Designing a nanobody against AaceriAAR054Cp

The target is AaceriAAR054Cp, a protein from the fungus Eremothecium, and the sequence here may be just one domain of it. The site is a largely helical surface that mixes hydrophobic side chains with polar and charged ones. Every structure and every effect described here comes from computational prediction, not from measurement.

The target sequence is: MATSDSNADHLKSKGNEFYSKGDYETAVVYYKNASLADASNPVHLANMSMALLKLERWQDALSACNKALAIMEQESMSDNKVLQKVQWRKNMAQERLAGTEKDTSSISQNVRARYRDILIEEVDDLPEELQ

The starting binder, a nanobody of 116 residues, is: QVQLVESGGGLVRTGGSLRLSCAASGSTDSIDAAKWYRQAPGLQREWIATIYIGDIREYASSVEGRFTGSRENEETVYLYLNNLEPEDTAVYYCEVQYLRTFKRYWGQGTQVTVSS

In silico complex, binder last:
């Protein structure tokens, strides 16, 4: 029977596979489904938020971060590592949303550079954020 | 409030087919996942199929190849039951999930009876 490597783990693994190939749109679908299969685990939405950031879907990334934080609160999770990653990604999404509402030519050059630097640091391997 | 209604059950002979329906009303959100379970008398409830976002589908090994899930629209999913056997006799339940609210809803179930 193929139920021992069950729904959520399989879906997460497929998401990681597509993420590593740079197919972030497909990774988002698999991570979203992994979250539906394993709703008490914030890792799936955390992984989805990273794929959404790669797609520059700032509003969607913010929503995924907020949902992951809500799960951590409901489950009384105190894992600082996952919490810190999600909060950092949330802040990044919020800053990008604020930047897109403002004229980029005059005000947000420093902020945009900071965003770019963060994204560059996350590109080169299957990182810890996909855990 | 979201109301969920399963339908399509009935009495069928061995080898027959049925289409079960799971319809949600009272929500402005699309169903994100729909899960099918069944419970035969005296047995524990058994997961049998899930229809996910992107038409990704998973089945329990006991029904794989015989049952097919599909999404009709944002509010309705189906479960096609083929090559039915007496062991498939059970009340079939649908659970729908909404990711935006973390809410899950169950129906009252629909009876499937497979005669020899």
């Amino acid at each position: 029977m193929a139920t021992s490597d069950s729904n959520a783990d399989h879906l997460k693994s497929k998401g990681n596979e597509f993420y590593s190939k740079g197919d972030y749109e497909t990774a988002v679908v698999y991570y979203k489904n992994a979250s539906l299969a394993d709703a008490s685990n914030p890792v799936h939405l955390a992984n989805m938020s990273m794929a959404l950031l790669k797609l520059e879907r700032w509003q969607d990334a913010l929503s995924a971060c907020n949902k992951a934080l809500a799960i951590m609160e409901q489950e009384s999770m105190s894992d600082n590592k996952v919490l810190q990653k999600v909060q950092w990604r949330k802040n990044m999404a919020q800053e990008r949303l604020a930047g897109t509402e403002k004229d980029t030519s005059s005000i947000s050059q420093n902020v945009r550079a900071r965003y770019r630097d963060i994204l560059i640091e996350e590109v080169d391997d299957l990182p810890e954020e996909l855990q | 409030q979201v109301q969920l209604v399963e339908s399509g059950g009935g009495l069928v002979r061995t080898g027959g087919s049925l289409r079960l329906s799971c319809a949600a009303s009272g929500s402005t959100d699309s169903i994100d996942a729909a899960k099918w379970y069944r419970q035969a008398p005296g047995l524990q409830r058994e997961w049998i199929a899930t229809i996910y976002i992107g038409d990704i589908r998973e089945y329990a090994s006991s029904v794989e190849g015989r049952f097919t899930g599909s999404r009709e629209n944002e509010e309705t999913v189906y479960l096609y039951l083929n090559n039915l056997e007496p062991e498939d006799t059970a009340v079939y339940y649908c659970e729908v999930q909404y990711l935006r609210t973390f809410k899950r809803y169950w129906g009252q179930g629909t009876q499937v009876t497979v005669s020899s």

Numbering runs sequentially along each chain and follows no antibody scheme. Replacements are always in the binder, and each mutant is built from and compared with the working design, the best one so far.

Binder A33, in the loop CDR1, rests against target L36. Is A33->V a gain, a loss or neutral for binding? It is a large predicted loss, and the mutant has no reliable placement on the target. The branched valine may fit poorly among its present neighbors, but there are no new contacts to confirm that.

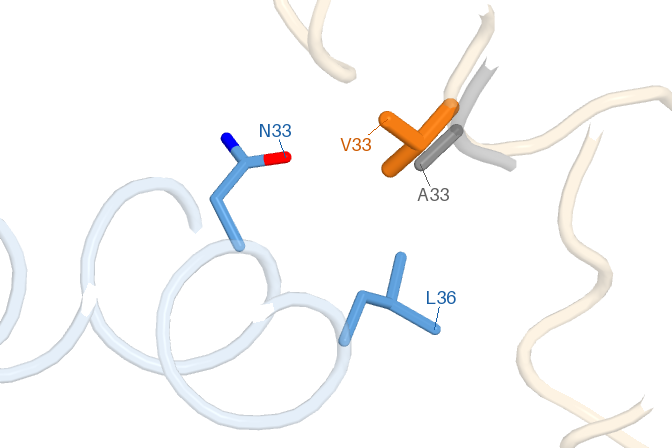
A33->V near target N33 and L36, with the old side chain in gray, the new one in orange and target residues in blue. Only one of the repeated predictions is pictured each time, with dashes for its possible hydrogen bonds; the text goes by what most predictions agree on, which may be fewer bonds.

Binder K35 grazes target L36, while binder F102, in CDR3, lies on target K67 and I71. Would we expect K35->L together with F102->E to weaken binding? Yes, much weaker binding is expected, and no convincing complex forms. Putting a charge where a ring meets nonpolar atoms may be costly, although either replacement could be responsible.

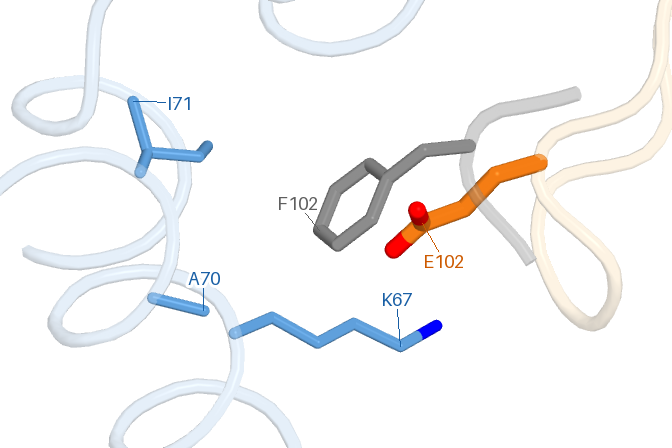
F102->E beside target K67, A70 and I71.

Binder E58, in CDR2, leans on target N7. Can E58->S out-bind the working design? Yes, it is predicted to, and it becomes the working design. The serine only brushes target N7, but binder Q44 now meets target M1 and A2, and binder R45 makes a backbone-to-backbone hydrogen bond with target T3. These contacts may help, as may the removal of a negative charge near target D5.

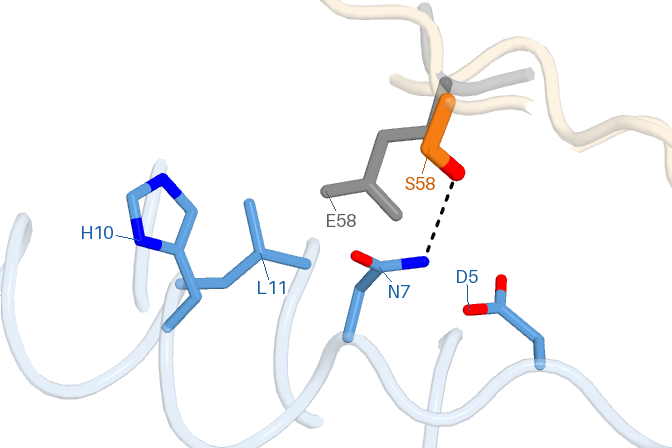
E58->S with target D5, N7, H10 and L11.

Binder T50, in CDR2, hydrogen-bonds to target D5. Does binding rise after T50->F? No, predicted binding falls steeply, and the binder finds no settled position. Phenylalanine has no hydroxyl to offer the aspartate, and its ring probably crowds a spot suited to a small polar group.

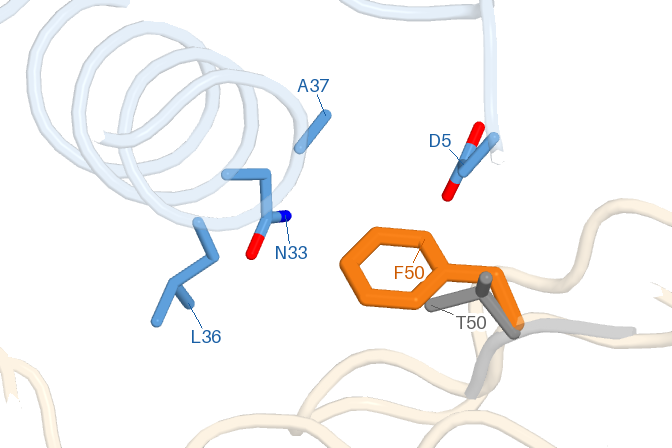
T50->F laid onto the earlier design's pose, with target D5, N33, L36 and A37.

Binder S58 lightly touches target N7, and binder Y98, in CDR3, has no lasting contact with the target. What happens to binding with S58->E and Y98->F? It is predicted to deteriorate greatly, with no trustworthy arrangement of the two chains. This mutant amounts to the starting design plus Y98->F. Since the start does have a defined interface, the tyrosine hydroxyl may matter indirectly, perhaps by supporting the loop.

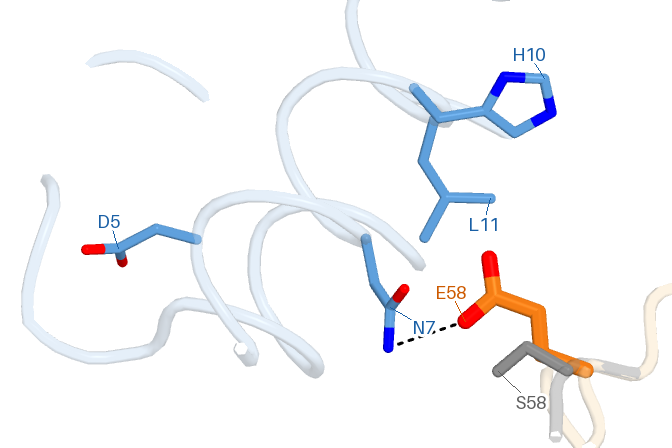
S58->E with target D5, N7, H10 and L11.

Binder A33 still presents its methyl group to target L36. If the binder carried A33->Y, would binding get stronger? No, it is predicted to weaken severely, leaving the binding mode uncertain. A tyrosine ring is probably too large for so close an approach to the target helix.

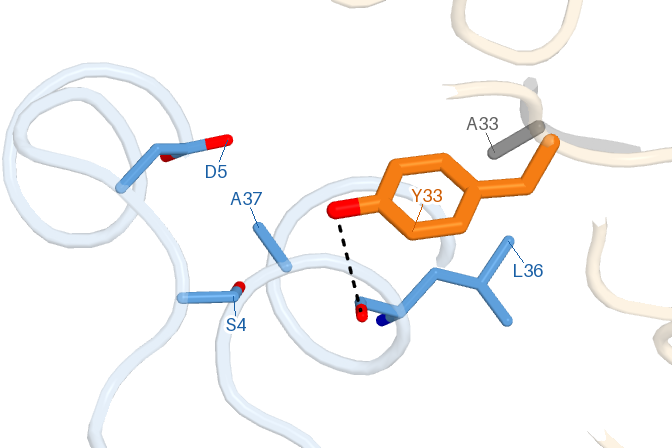
A33->Y among target S4, D5, L36 and A37.

Binder L99, in CDR3, sits against target K32 and L36. Should we call L99->F a gain, a loss or neutral? It is a predicted gain, and F99 joins S58 in the working design. The ring keeps both contacts and reaches target L45, M48 and K67, with a backbone hydrogen bond to that K67, while binder F102 loses its own contact with the lysine. The broader side chain seems to cover more of a hydrophobic patch made of leucines, methionine and the carbon stems of lysines.

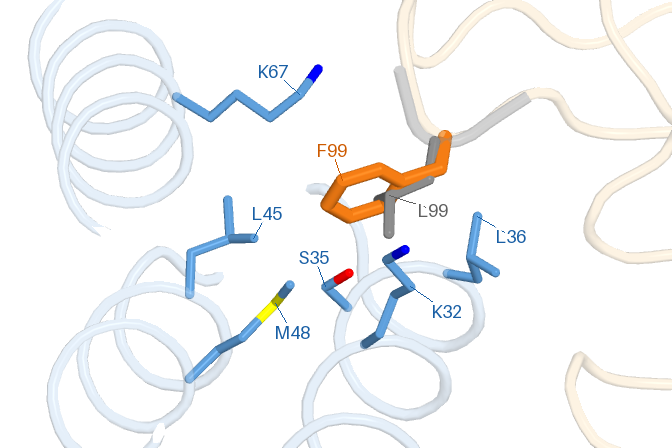
L99->F with target K32, S35, L36, L45, M48 and K67.

In this working design, binder S58 hydrogen-bonds to target N7. Would we anticipate weaker binding from S58->K? No, comparable binding is predicted, and serine stays. The lysine lies along target N7 and H10 and hydrogen-bonds to the histidine, while binder F102 picks up target L36 and K67. Added contacts evidently need not bring a benefit. Since both serine and lysine serve here, the drawback of glutamate is more likely its charge than its length.

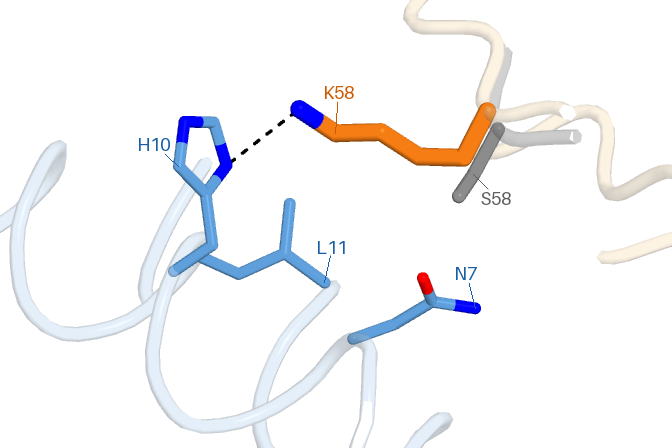
S58->K beside target N7, H10 and L11.

Binder Q97, in CDR3, makes a hydrogen bond to the backbone of target L36. Can Q97->Y bind better than the working design? No, it falls far short in the prediction. The tyrosine presses on target L36 without the hydrogen bond, and binder F99 loses touch with that leucine, although binder F102 gains target K67. The ring probably both sacrifices a polar anchor and disturbs its neighbor's packing.

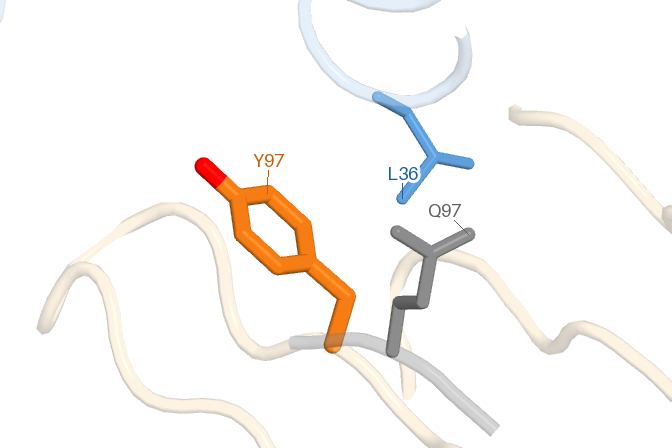
Q97->Y next to target L36.

Binder D32, in CDR1, makes only glancing contact with target L36. Does binding go up after D32->W? No, computed binding drops sharply, and no dependable complex emerges. A light contact does not guarantee spare room: the indole may be too bulky, or the aspartate's charge may be useful near target K32.

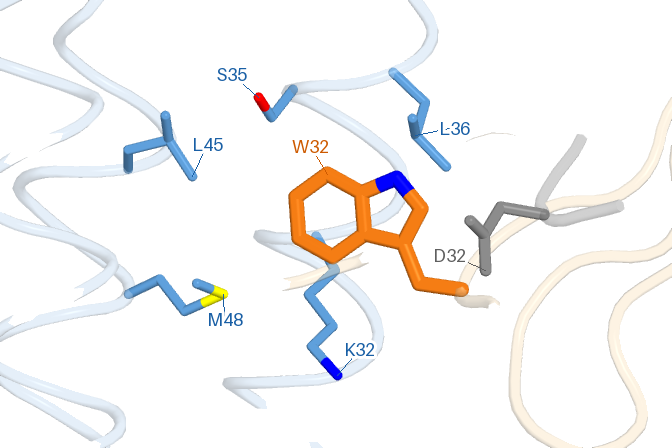
D32->W with target K32, S35, L36, L45 and M48.

Binder F99 covers target K32, L36, L45, M48 and K67, and binder F102 now rests on target A39, L45 and I71. What becomes of binding with F99->W and F102->L? It is predicted to decline, so both phenylalanines stay. The tryptophan keeps the same partners and the backbone hydrogen bond, whereas the leucine reaches only target K67. Lost packing at binder position 102 is a plausible cause, but the two replacements cannot be judged separately.

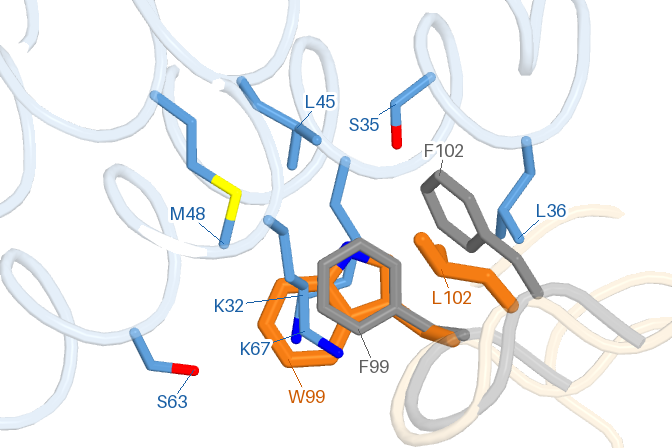
F99->W and F102->L with target K32, S35, L36, L45, M48, S63 and K67.

Binder I53, in CDR2, lies against target K32 and L36 and has a backbone hydrogen bond to target N33. Would I53->S strengthen binding? No, modelled binding stays about the same, and isoleucine is retained. The serine keeps the hydrogen bond and gives up the packing, while binder D32 forms a salt bridge with target K32. That new pairing may offset the loss.

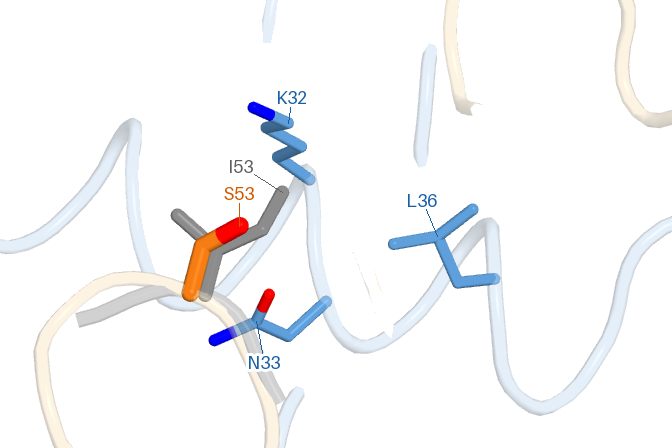
I53->S near target K32, N33 and L36.

Consider the same isoleucine, with its contacts to target K32, N33 and L36. Does I53->Q count as a gain, a loss or neutral? It is a predicted loss. As with serine, the backbone hydrogen bond survives, the packing goes, and binder D32 pairs with target K32. The contacts do not explain the difference, though a longer polar side chain may be harder to accommodate.

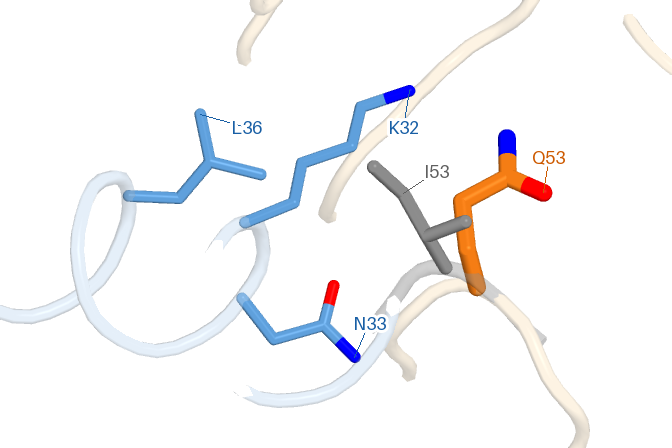
I53->Q near target K32, N33 and L36.

Binder T50 still holds its hydrogen bond to target D5. Should we expect T50->S to bind less well? No, similar binding is expected, and the working design keeps threonine. Serine preserves the bond. Elsewhere binder K35 forms a salt bridge with target D5, binder Q44 meets target T3, and the backbones of binder W47 and target A2 share a hydrogen bond. Set beside the phenylalanine mutant, this suggests that a small side chain with a hydroxyl is what suits the position.

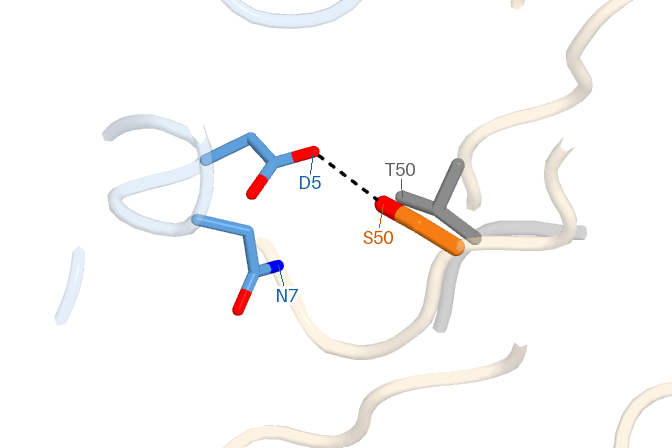
T50->S with target D5 and N7.

Binder A33 touches target L36, and binder Y52, in CDR2, hydrogen-bonds to target D5 while lying over target L11, N33 and A37. Can A33->V with Y52->F out-bind the working design? Yes, the prediction says it can, and both replacements are carried forward. The valine stays on target L36, and the phenylalanine keeps target L11 and N33. The binder shifts, so that its F102 gains target S35, L36 and K67 and leaves target L45, while its S58 loses the bond to target N7.

Recall that A33->V alone is a large predicted loss in the starting design. Releasing the tyrosine's tie to target D5 may let the binder settle where valine fits. However, binder S58 and F99 are also present now, so no single replacement can claim the credit.

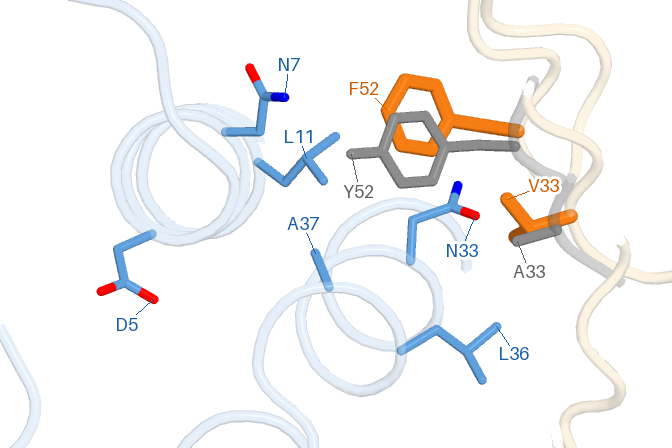
Y52->F and A33->V with target D5, N7, L11, N33, L36 and A37.

Binder I53 now nestles against target K32 and N33, keeping its backbone hydrogen bond to the asparagine. Does binding increase with I53->M? No, it is predicted to fall a long way. The binder adopts a different pose, in which the methionine has no consistent partner. Together with the serine and glutamine mutants, this suggests that long, flexible side chains suit this position poorly, even when hydrophobic.

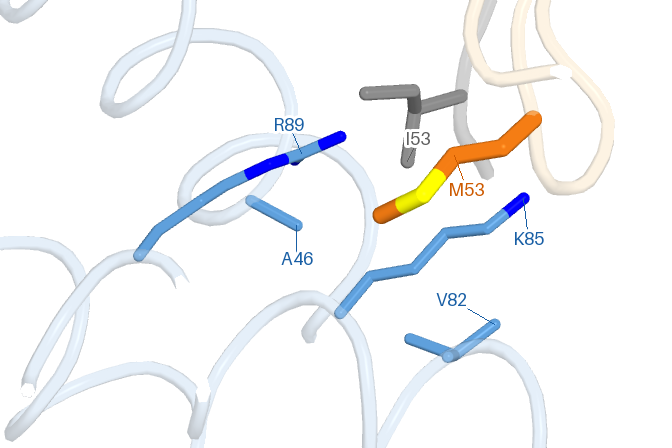
I53->M, with the earlier binder laid onto the mutant's pose, and target A46, V82, K85 and R89.

Binder F99 spans target K32, L36, L45, M48 and K67. What happens to binding under F99->E? The prediction is a severe deterioration. Glutamate retains only target K32 and L36. Binder R100 also loses its backbone hydrogen bond to target K67, and binder F102 leaves target S35, though binder S58 regains its bond to target N7. Despite the flanking lysines, this patch appears to reward hydrophobic coverage more than an opposite charge.

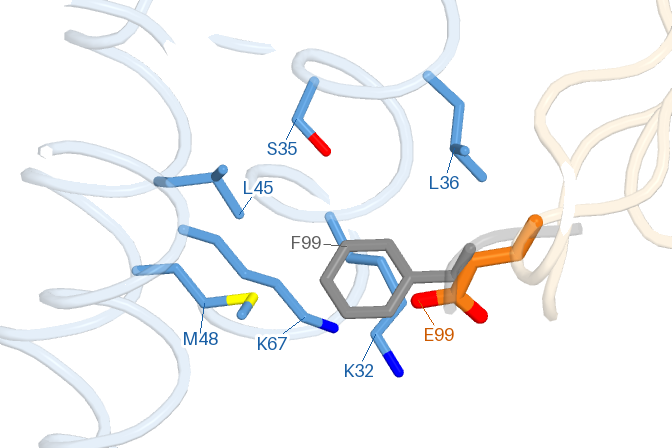
F99->E with target K32, S35, L36, L45, M48 and K67.

Binder D32 skims target L36, and binder G54, in CDR2, just reaches target V29. If the binder carried D32->Q and G54->R, would it hold the target more tightly? No, its predicted hold is far weaker, with no well-defined placement. Arginine may crowd the helix or strain a turn that needs glycine, and losing the aspartate may also hurt, but the two effects cannot be separated.

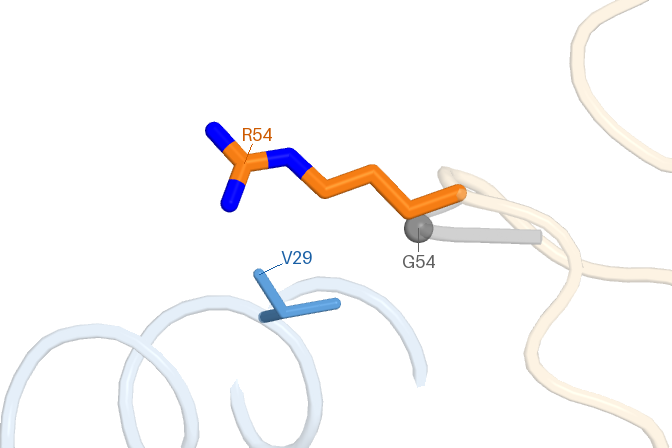
G54->R beside target V29.

The best design overall carries A33->V, Y52->F, E58->S and L99->F. It is predicted to bind far better than the start, and its interface is modelled with confidence.

Its sequence is: QVQLVESGGGLVRTGGSLRLSCAASGSTDSIDVAKWYRQAPGLQREWIATIFIGDIRSYASSVEGRFTGSRENEETVYLYLNNLEPEDTAVYYCEVQYFRTFKRYWGQGTQVTVSS

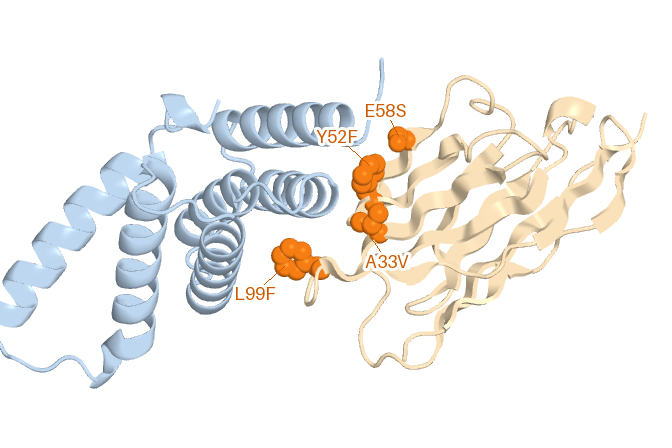
The whole final complex, with the target in pale blue, the binder in pale orange and the side chains that differ from the start as orange spheres.

So what does this target want from a binder? The predictions favor close, mostly hydrophobic packing around target L36, supplied by binder V33, Q97, F99 and F102. They prefer phenylalanine at binder position 99, where it extends to target L45 and M48 between the lysines. They also support keeping glutamine at 97 and phenylalanine at 102, although the latter is only ever replaced alongside another residue. In CDR2, binder F52 covers target L11 and N33, binder I53 meets target K32 and N33, and binder I56 rests on target Y30. Backbone hydrogen bonds from binder I53 to target N33, and from binder F99 and R100 to target K67, complete the interface.

Within the binder, the predictions favor valine at 33 only in the company of F52 and the other retained replacements. They accept threonine or serine at 50, isoleucine or serine at 53, and serine or lysine at 58. They disfavor large aromatic rings at 32, 33, 50 and 97, long flexible side chains at 53, and glutamate at 58 or 99.